Interviewer: A tyrosine on a strand, close to a helix bearing hydrophobic side chains, marks this site on a pathogenicity island protein from Lactiplantibacillus.

The target sequence is: MTTEKIEQAIYEYIASHNETSFLEIERLFESIGYDYHGDKDVRSADRKGVVFWALWKQEATEAIVAVVKRPEVKMHATSILTYMVDGGYLNMPLVESKRPYQRLHWQPVVFDLEKSCGSKSRQLNNA

The starting nanobody, numbered sequentially along its chain, is: EVQLVESGGRLVRTGGSLRLSCAASGYTFGLQIYGWFRQAPGKEREVVAAIYVDRDETWYADSVKGRFTISRDNAKNTVYLQMNSLKPEDTAVYYCARPGGGRPSASGSLGWGYWGQGTQVTVSS

Predicted structure:
């Protein structure tokens, strides 16, 4: 399984599912036979001490970072319950504010594909 | 050590209401989260509602949304599941649960590590 193939698989999953969690991406990896297990964290580049997920290998962390760098992919905060109902969570304090932290704090997130503003429908739509 | 004891399960008629209780005891460290699960005969156990007490956040399965309400009474250290508009398909053993105390595993986590023994809810036609 090549790095490009796992990146493409993640992107396609997010494009076809609302509010994709890291747990859903792990189920995707299992379905395509990719072993993601390791000792690396997915951390915020902008805020010290903020972790989004953990226990992935380097290649997997690089793949999700590459996916999130695409401008139409958006990462949003979500409730810890999104994760708990699927049976997974990080056992550390949760992010409560936008400040940096000295100790690791978990921010649960989901991913979505956002429609481009340049492609707007000409009318109607709602309903 | 955490101990959870459910109560309140009984026979009720379709359209009826019932309130389940989960009394928690023992020291609890970490996140203050509770879940209600149910297991119908011949089916796998499923989560029906969850609450994160610290932020007053709740979650409900689609099959119970609008009919069930999870809540907590801090003074009694008890979590409730109010079940309204009950249907025969709500018949199950209901379990209260809390997260396990370990770290998430690479294979999907420690999830829910503490469980009560369950209380039977039967909804008759």
């Amino acid at each position: 399984m090549t790095t490009e193939k796992i990146e493409q698989a993640i992107y396609e999953y997010i494009a076809s599912h609302n509010e994709t969690s890291f747990l859903e991406i792990e189920r995707l990896f299992e379905s395509i036979g990719y072993d993601y297990h390791g000792d690396k964290d997915v951390r915020s580049a902008d805020r010290k001490g903020v972790v989004f997920w953990a226990l992935w290998k380097q290649e997997a962390t690089e793949a999700i970072v590459a996916v999130v760098k695409r401008p139409e992919v958006k990462m949003h905060a979500t409730s810890i319950l999104t994760y708990m109902v699927d049976g997974g969570y990080l056992n550390m304090p949760l992010v409560e504010s936008k400040r940096p932290y000295q100790r690791l704090h978990w921010q649960p997130v989901v991913f979505d594909l956002e429609k481009s503003c340049g492609s707007k429908s000409r009318q109607l739509n709602n309903a | 050590e955490v101990q959870l004891v459910e109560s309140g399960g009984r026979l009720v008629r379709t359209g009826g209401s019932l309130r389940l209780s989960c009394a928690a005891s023992g020291y609890t460290f970490g996140l203050q989260i509770y879940g209600w699960f149910r297991q119908a005969p011949g089916k796998e156990r499923e989560v029906v509602a969850a609450i994160y007490v610290d932020r007053d956040e709740t979650w409900y399965a689609d099959s119970v949304k609008g009919r069930f309400t999870i809540s907590r009474d801090n003074a009694k250290n008890t979590v409730y599941l109010q079940m309204n508009s009950l249907k025969p398909e709500d018949t199950a053993v209901y379990y209260c649960a809390r997260p396990g105390g370990g770290r998430p595993s690479a294979s999907g986590s420690l999830g829910w590590g503490y469980w009560g023994q369950g209380t039977q809810v039967t909804v008759s036609s």

What is the evidence for each comparison?

Designer: The structures are predictions, and every outcome is computed from them rather than measured. Each design is compared with the parent sequence, meaning the best one so far.

Interviewer: What happens with I33D in CDR1 and G101M in CDR3?

Designer: Predicted affinity decreases sharply. In the parent, binder Ile33 rests against target Ile80 and Met84, while Gly101 only grazes target Tyr89. The variant cannot be placed reliably. A charge on that hydrophobic helix is a plausible cause, but neither replacement is tested alone.

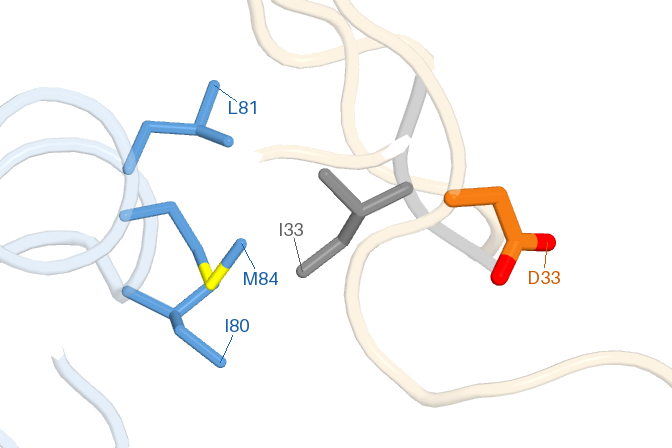
I33D is overlaid on the earlier pose near target Ile80, Leu81 and Met84, with the old side chain gray, the new one orange and target residues blue. Here and below, any dashes link polar atoms that lie close in one sampled model; some don't hold up in repeat predictions, and the text doesn't count them.

Interviewer: What about A106D, S107R and G108L in CDR3?

Designer: This design outperforms the parent sequence in silico, and all three carry forward. The old residues hardly reach the target. In a shifted pose, Asp106 and Arg107 make backbone hydrogen bonds to target Asn91. Arg107 also forms a salt bridge with target Asp41 and leans on Leu55, while binder Leu108 meets target Trp53 and Tyr89. Charge pairing and nonpolar burial may both contribute.

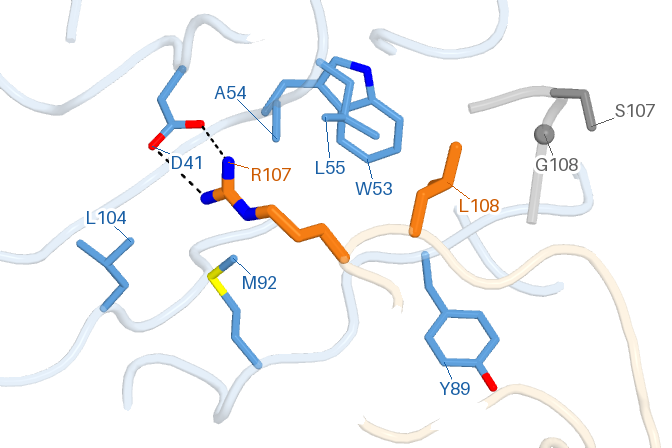
S107R and G108L appear near target Asp41, Trp53 and Tyr89, with the old binder laid onto the new pose.

Interviewer: And R103D, in the same loop?

Designer: Predicted affinity increases, so Asp103 joins the parent sequence. Either residue merely brushes target Asn91, and the contacts do not explain the gain from reversing this charge.

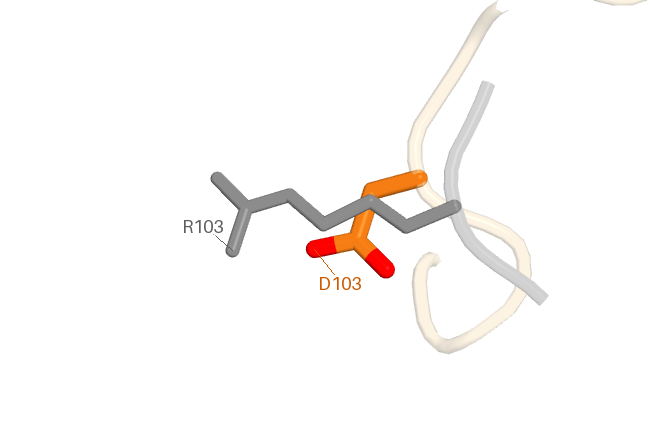
R103D is shown with no target residue close enough to draw.

Interviewer: How does Y52M in CDR2 fare alongside S109T and G111I in CDR3?

Designer: The combination is computed to be strongly unfavorable. Met52 keeps the tyrosine's contacts with target Ile80 and Leu81 but loses Leu94. Thr109 gives up the serine's hydrogen bonds to target Tyr89 and Asn91, and Ile111 loses the glycine's backbone bond to target Gly87. Branched side chains may disturb the loop's backbone pairing, though the blame cannot be divided.

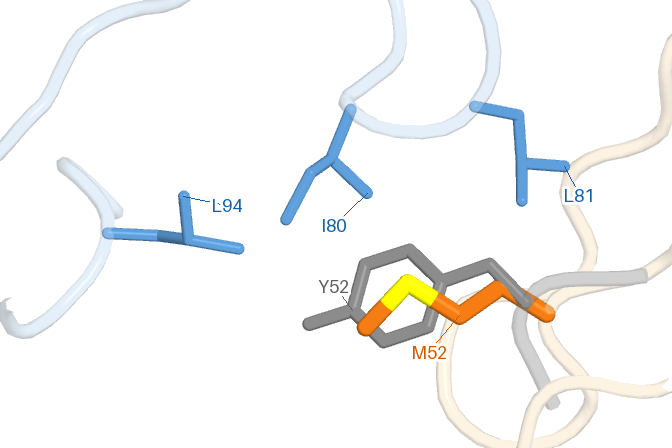
Y52M is shown beside target Ile80, Leu81 and Leu94.

Interviewer: What does R107F do by itself?

Designer: It is predicted to be harmful. Phenylalanine keeps the backbone bond to target Asn91 and settles against Ala54, Leu55 and Met92, but the salt bridge to Asp41 disappears. Binder Ser109 also trades its hydrogen bond to target Asn91 for one to Tyr89. The added packing apparently cannot make up for the charge pair.

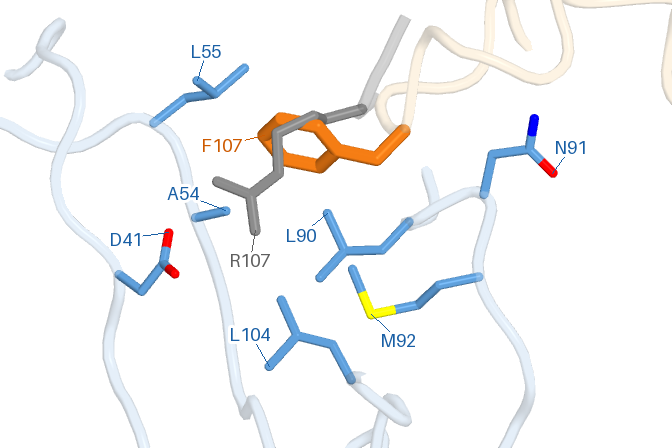
R107F is shown among target Asp41, Ala54, Leu55, Asn91 and Met92.

Interviewer: And R107S with W112V, also in CDR3?

Designer: That design underperforms badly in silico. In the parent, Arg107 pairs with target Asp41, while Trp112 lies against target Met84 and hydrogen-bonds to its backbone. Serine lacks the charge, and valine lacks the ring and its donor. Either loss could matter, but there is no trustworthy pose to inspect.

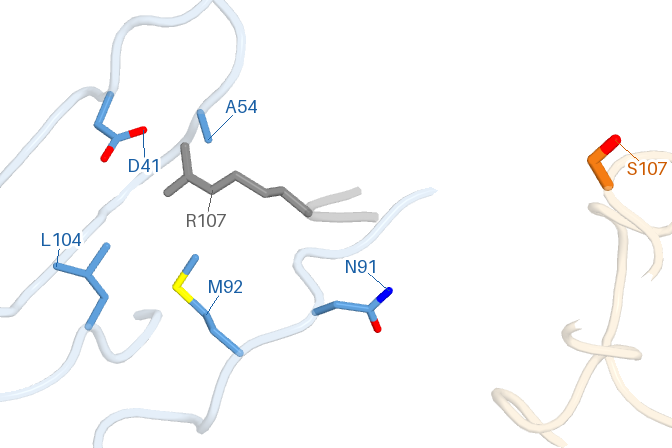
R107S is overlaid on the earlier pose near target Asp41 and Asn91.

Interviewer: What comes of L110Q with W112L?

Designer: There is a large decrease in predicted affinity. Leu110 only skims target Gly87 and Gly88, and Gln110 gains a hydrogen bond to target Glu26. However, Leu112 loses the tryptophan's hold on target Met84, the pose shifts, and binder Tyr52 leaves target Ile80 and Leu81. This suggests that hydrophobicity alone is insufficient at 112, although that replacement is not isolated.

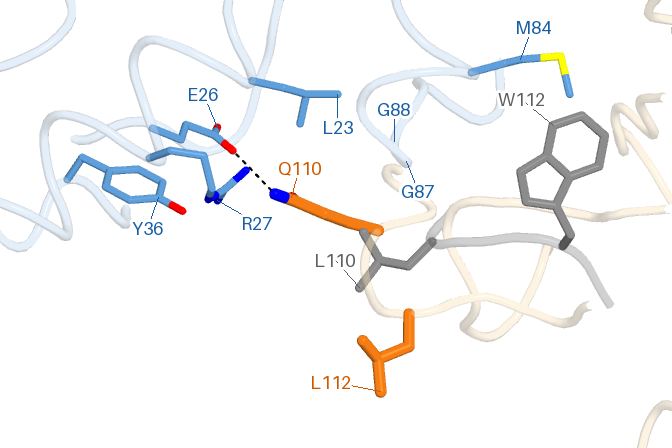
L110Q and W112L are shown with target Glu26, Met84, Gly87 and Gly88.

Interviewer: How does R107N compare?

Designer: It is computed to be unfavorable. Asparagine preserves the backbone bond to target Asn91 but cannot form the Asp41 salt bridge. Neighboring binder Leu108 also slips from target Trp53 and Tyr89 toward Leu90. With both a polar and an aromatic substitute falling short, arginine's charge probably matters.

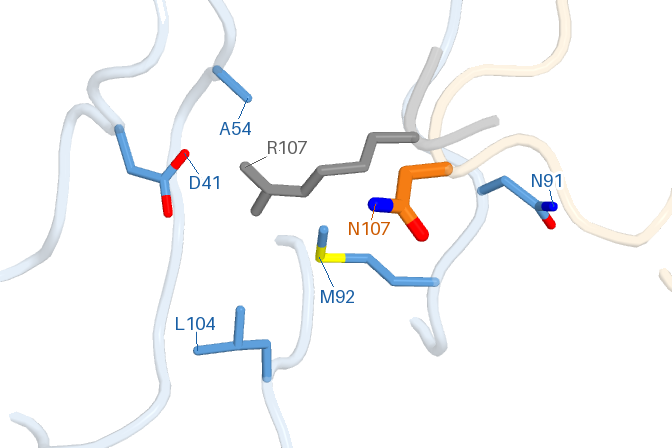
R107N is shown near target Asp41, Asn91 and Met92.

Interviewer: What about T58N in CDR2, together with L108D and G111A?

Designer: Together they are predicted to be very harmful. Position 58 stays at the fringe of target Leu81. Asp108 abandons the leucine's contacts with target Trp53, Gly88 and Tyr89, and Ala111 touches target Gly87 and Tyr89 without the glycine's backbone bond. As the pose moves, binder Arg107 switches from target Asp41 to Glu26. A carboxylate likely suits the aromatic patch poorly, though the other replacements may contribute.

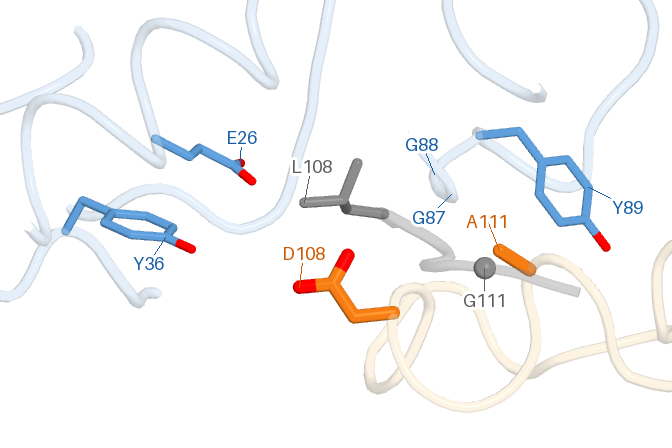
L108D and G111A appear near target Gly87, Gly88 and Tyr89, with the old binder laid onto the new pose.

Interviewer: And Y52G alone?

Designer: Predicted affinity decreases steeply. Tyrosine spans target Ile80, Leu81 and Leu94, whereas glycine scarcely reaches Leu81. Binder Arg55 also loses its hydrogen bond to the backbone of target Val95. Removing the side chain altogether may leave a gap or loosen CDR2.

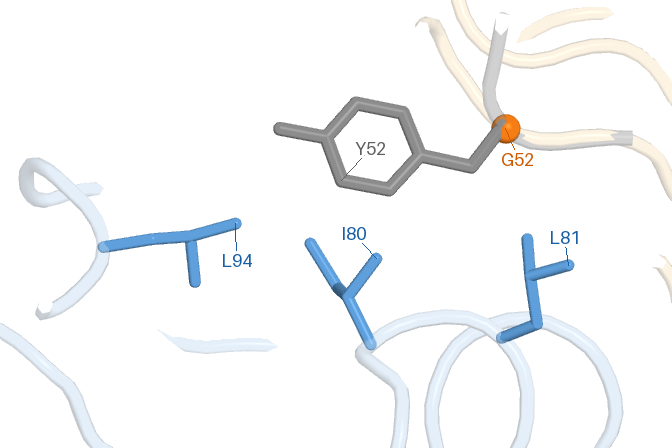
Y52G is shown beside target Ile80, Leu81 and Leu94.

Interviewer: What does L110R do?

Designer: It is predicted to be harmless but brings no gain, so the parent sequence stays. Where leucine makes little contact, arginine forms a salt bridge with target Glu26. It also approaches target Arg27, so attraction and repulsion may cancel.

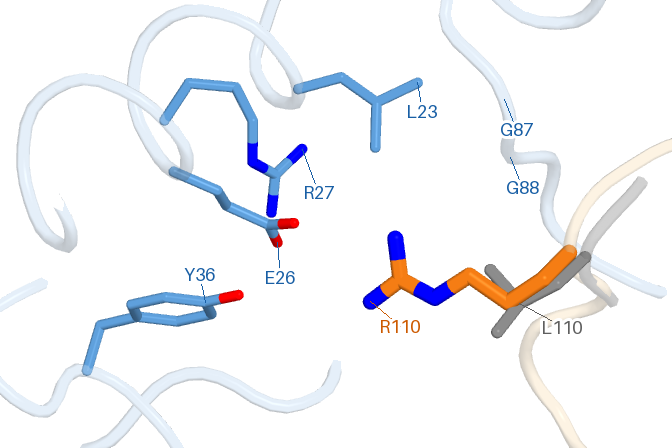
L110R is shown with target Glu26, Arg27, Gly87 and Gly88.

Interviewer: How about D103S with L108G?

Designer: In silico, the pair underperforms by a wide margin. Ser103 turns a glancing contact with target Asn91 into a backbone hydrogen bond. Gly108, however, has no side chain to cover target Trp53, Gly88 and Tyr89, and binder Arg107 loses its backbone bond to target Asn91. Leucine may both fill the patch and steady the loop, but the loss of Asp103 could also count.

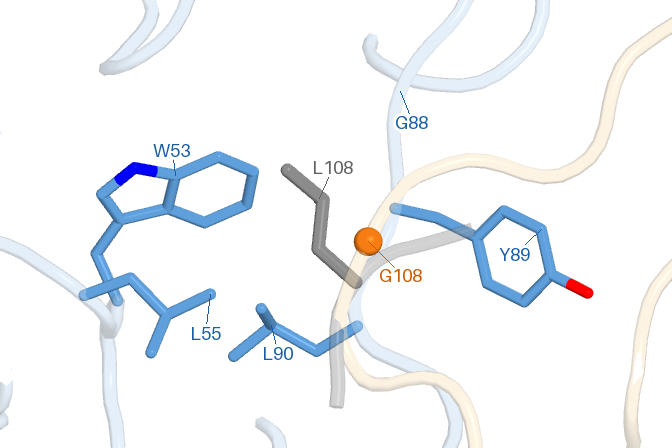
L108G is shown near target Trp53, Gly88 and Tyr89.

Interviewer: And T58M, L108Y and S109M?

Designer: Predicted affinity is essentially unchanged, and none is kept. Position 58 remains peripheral. Tyr108 retains target Trp53 and Gly88 while exchanging Tyr89 for Leu23. Met109 keeps the backbone bond to target Tyr89 and rests against Asn91 instead of hydrogen-bonding to it. Both CDR3 positions seem to accept large, mostly nonpolar side chains.

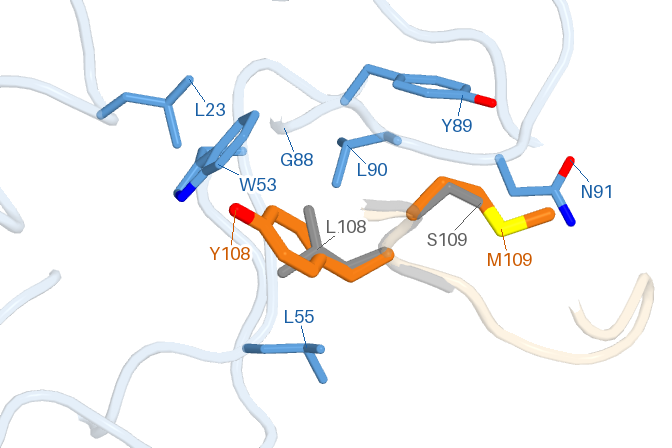
L108Y and S109M are shown with target Leu23, Trp53, Tyr89 and Asn91.

Interviewer: What happens with Y52D and S109I?

Designer: The pair is predicted to be helpful, and both enter the parent sequence. Of the tyrosine's contacts, Asp52 keeps only target Leu81. Ile109 preserves the backbone bond and packing with target Tyr89, and lies against Asn91 in place of the serine's hydrogen bond. Elsewhere, binder Arg55 swaps its bond to target Val95 for a salt bridge with Glu96, and binder Leu31 and Pro104 gain contacts with target Tyr89 and Asn91, respectively. These gains may offset the missing ring, but neither replacement can take sole credit.

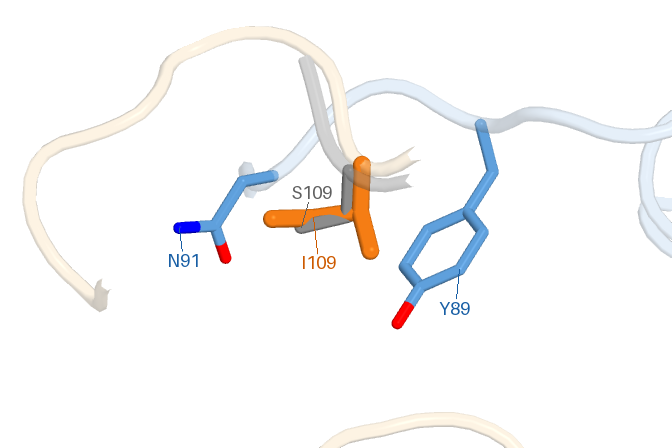
S109I is shown beside target Tyr89 and Asn91.

Interviewer: What about P99A, near the start of CDR3?

Designer: It is computed to be neutral, and proline stays. Alanine keeps contact with target Met84 but loses Tyr89. Binder Ile33 now reaches target Met84 as well, which may compensate.

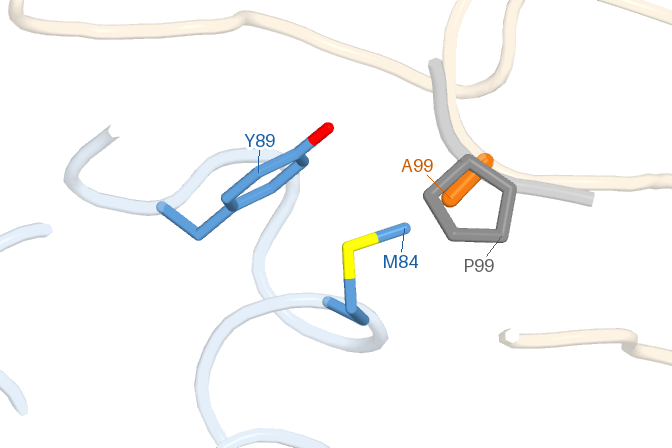
P99A is shown beside target Met84 and Tyr89.

Interviewer: How does L110R fare on this parent sequence?

Designer: Again predicted affinity holds about level, and leucine is retained. Arginine reaches from a lightly engaged position to pair with target Glu26, still close to the positive Arg27. A new salt bridge seems to offer little with a like charge beside it.

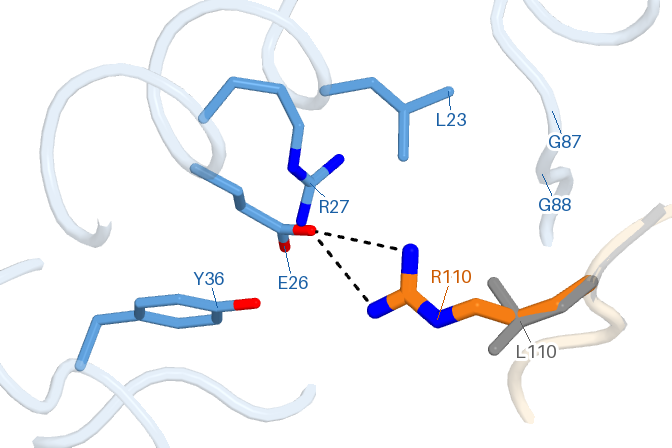
L110R is shown near target Glu26, Arg27 and Tyr36.

Interviewer: Which design is best overall?

Designer: The one carrying Y52D, R103D, A106D, S107R, G108L and S109I. It far outperforms the starting nanobody in silico, and its interface is predicted with confidence.

Its sequence is: EVQLVESGGRLVRTGGSLRLSCAASGYTFGLQIYGWFRQAPGKEREVVAAIDVDRDETWYADSVKGRFTISRDNAKNTVYLQMNSLKPEDTAVYYCARPGGGDPSDRLILGWGYWGQGTQVTVSS

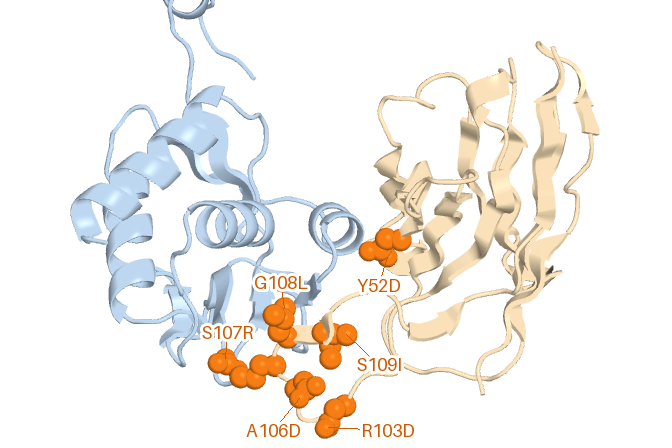
The final complex shows the target in pale blue and the binder in pale orange, with side chains that differ from the start as orange spheres.

Interviewer: So what does this target want from a binder?

Designer: The predictions favor a CDR3 whose backbone pairs with target Asn91, Tyr89 and Gly87 through binder positions 107, 109 and 111. They favor arginine at 107 for target Asp41, a bulky hydrophobic residue at 108 for target Trp53, and aspartate over arginine at 103. On evidence from combined replacements, isoleucine suits 109, glycine is best kept at 111, and tryptophan at 112 serves target Met84.

Over the target helix, the modelled interface relies on nonpolar cover from binder Leu31, Ile33, Val47, Ala50 and Trp59, while Arg55 pairs with target Glu96 nearby. Position 52 accepts tyrosine, or aspartate in the company of Ile109.

The predictions argue against glycine at 52 and neutral substitutes at 107. Less directly, they disfavor aspartate at 33 or 108, glycine at 108, and smaller side chains at 112. They offer no reward for placing arginine at 110, where target Glu26 and Arg27 sit side by side.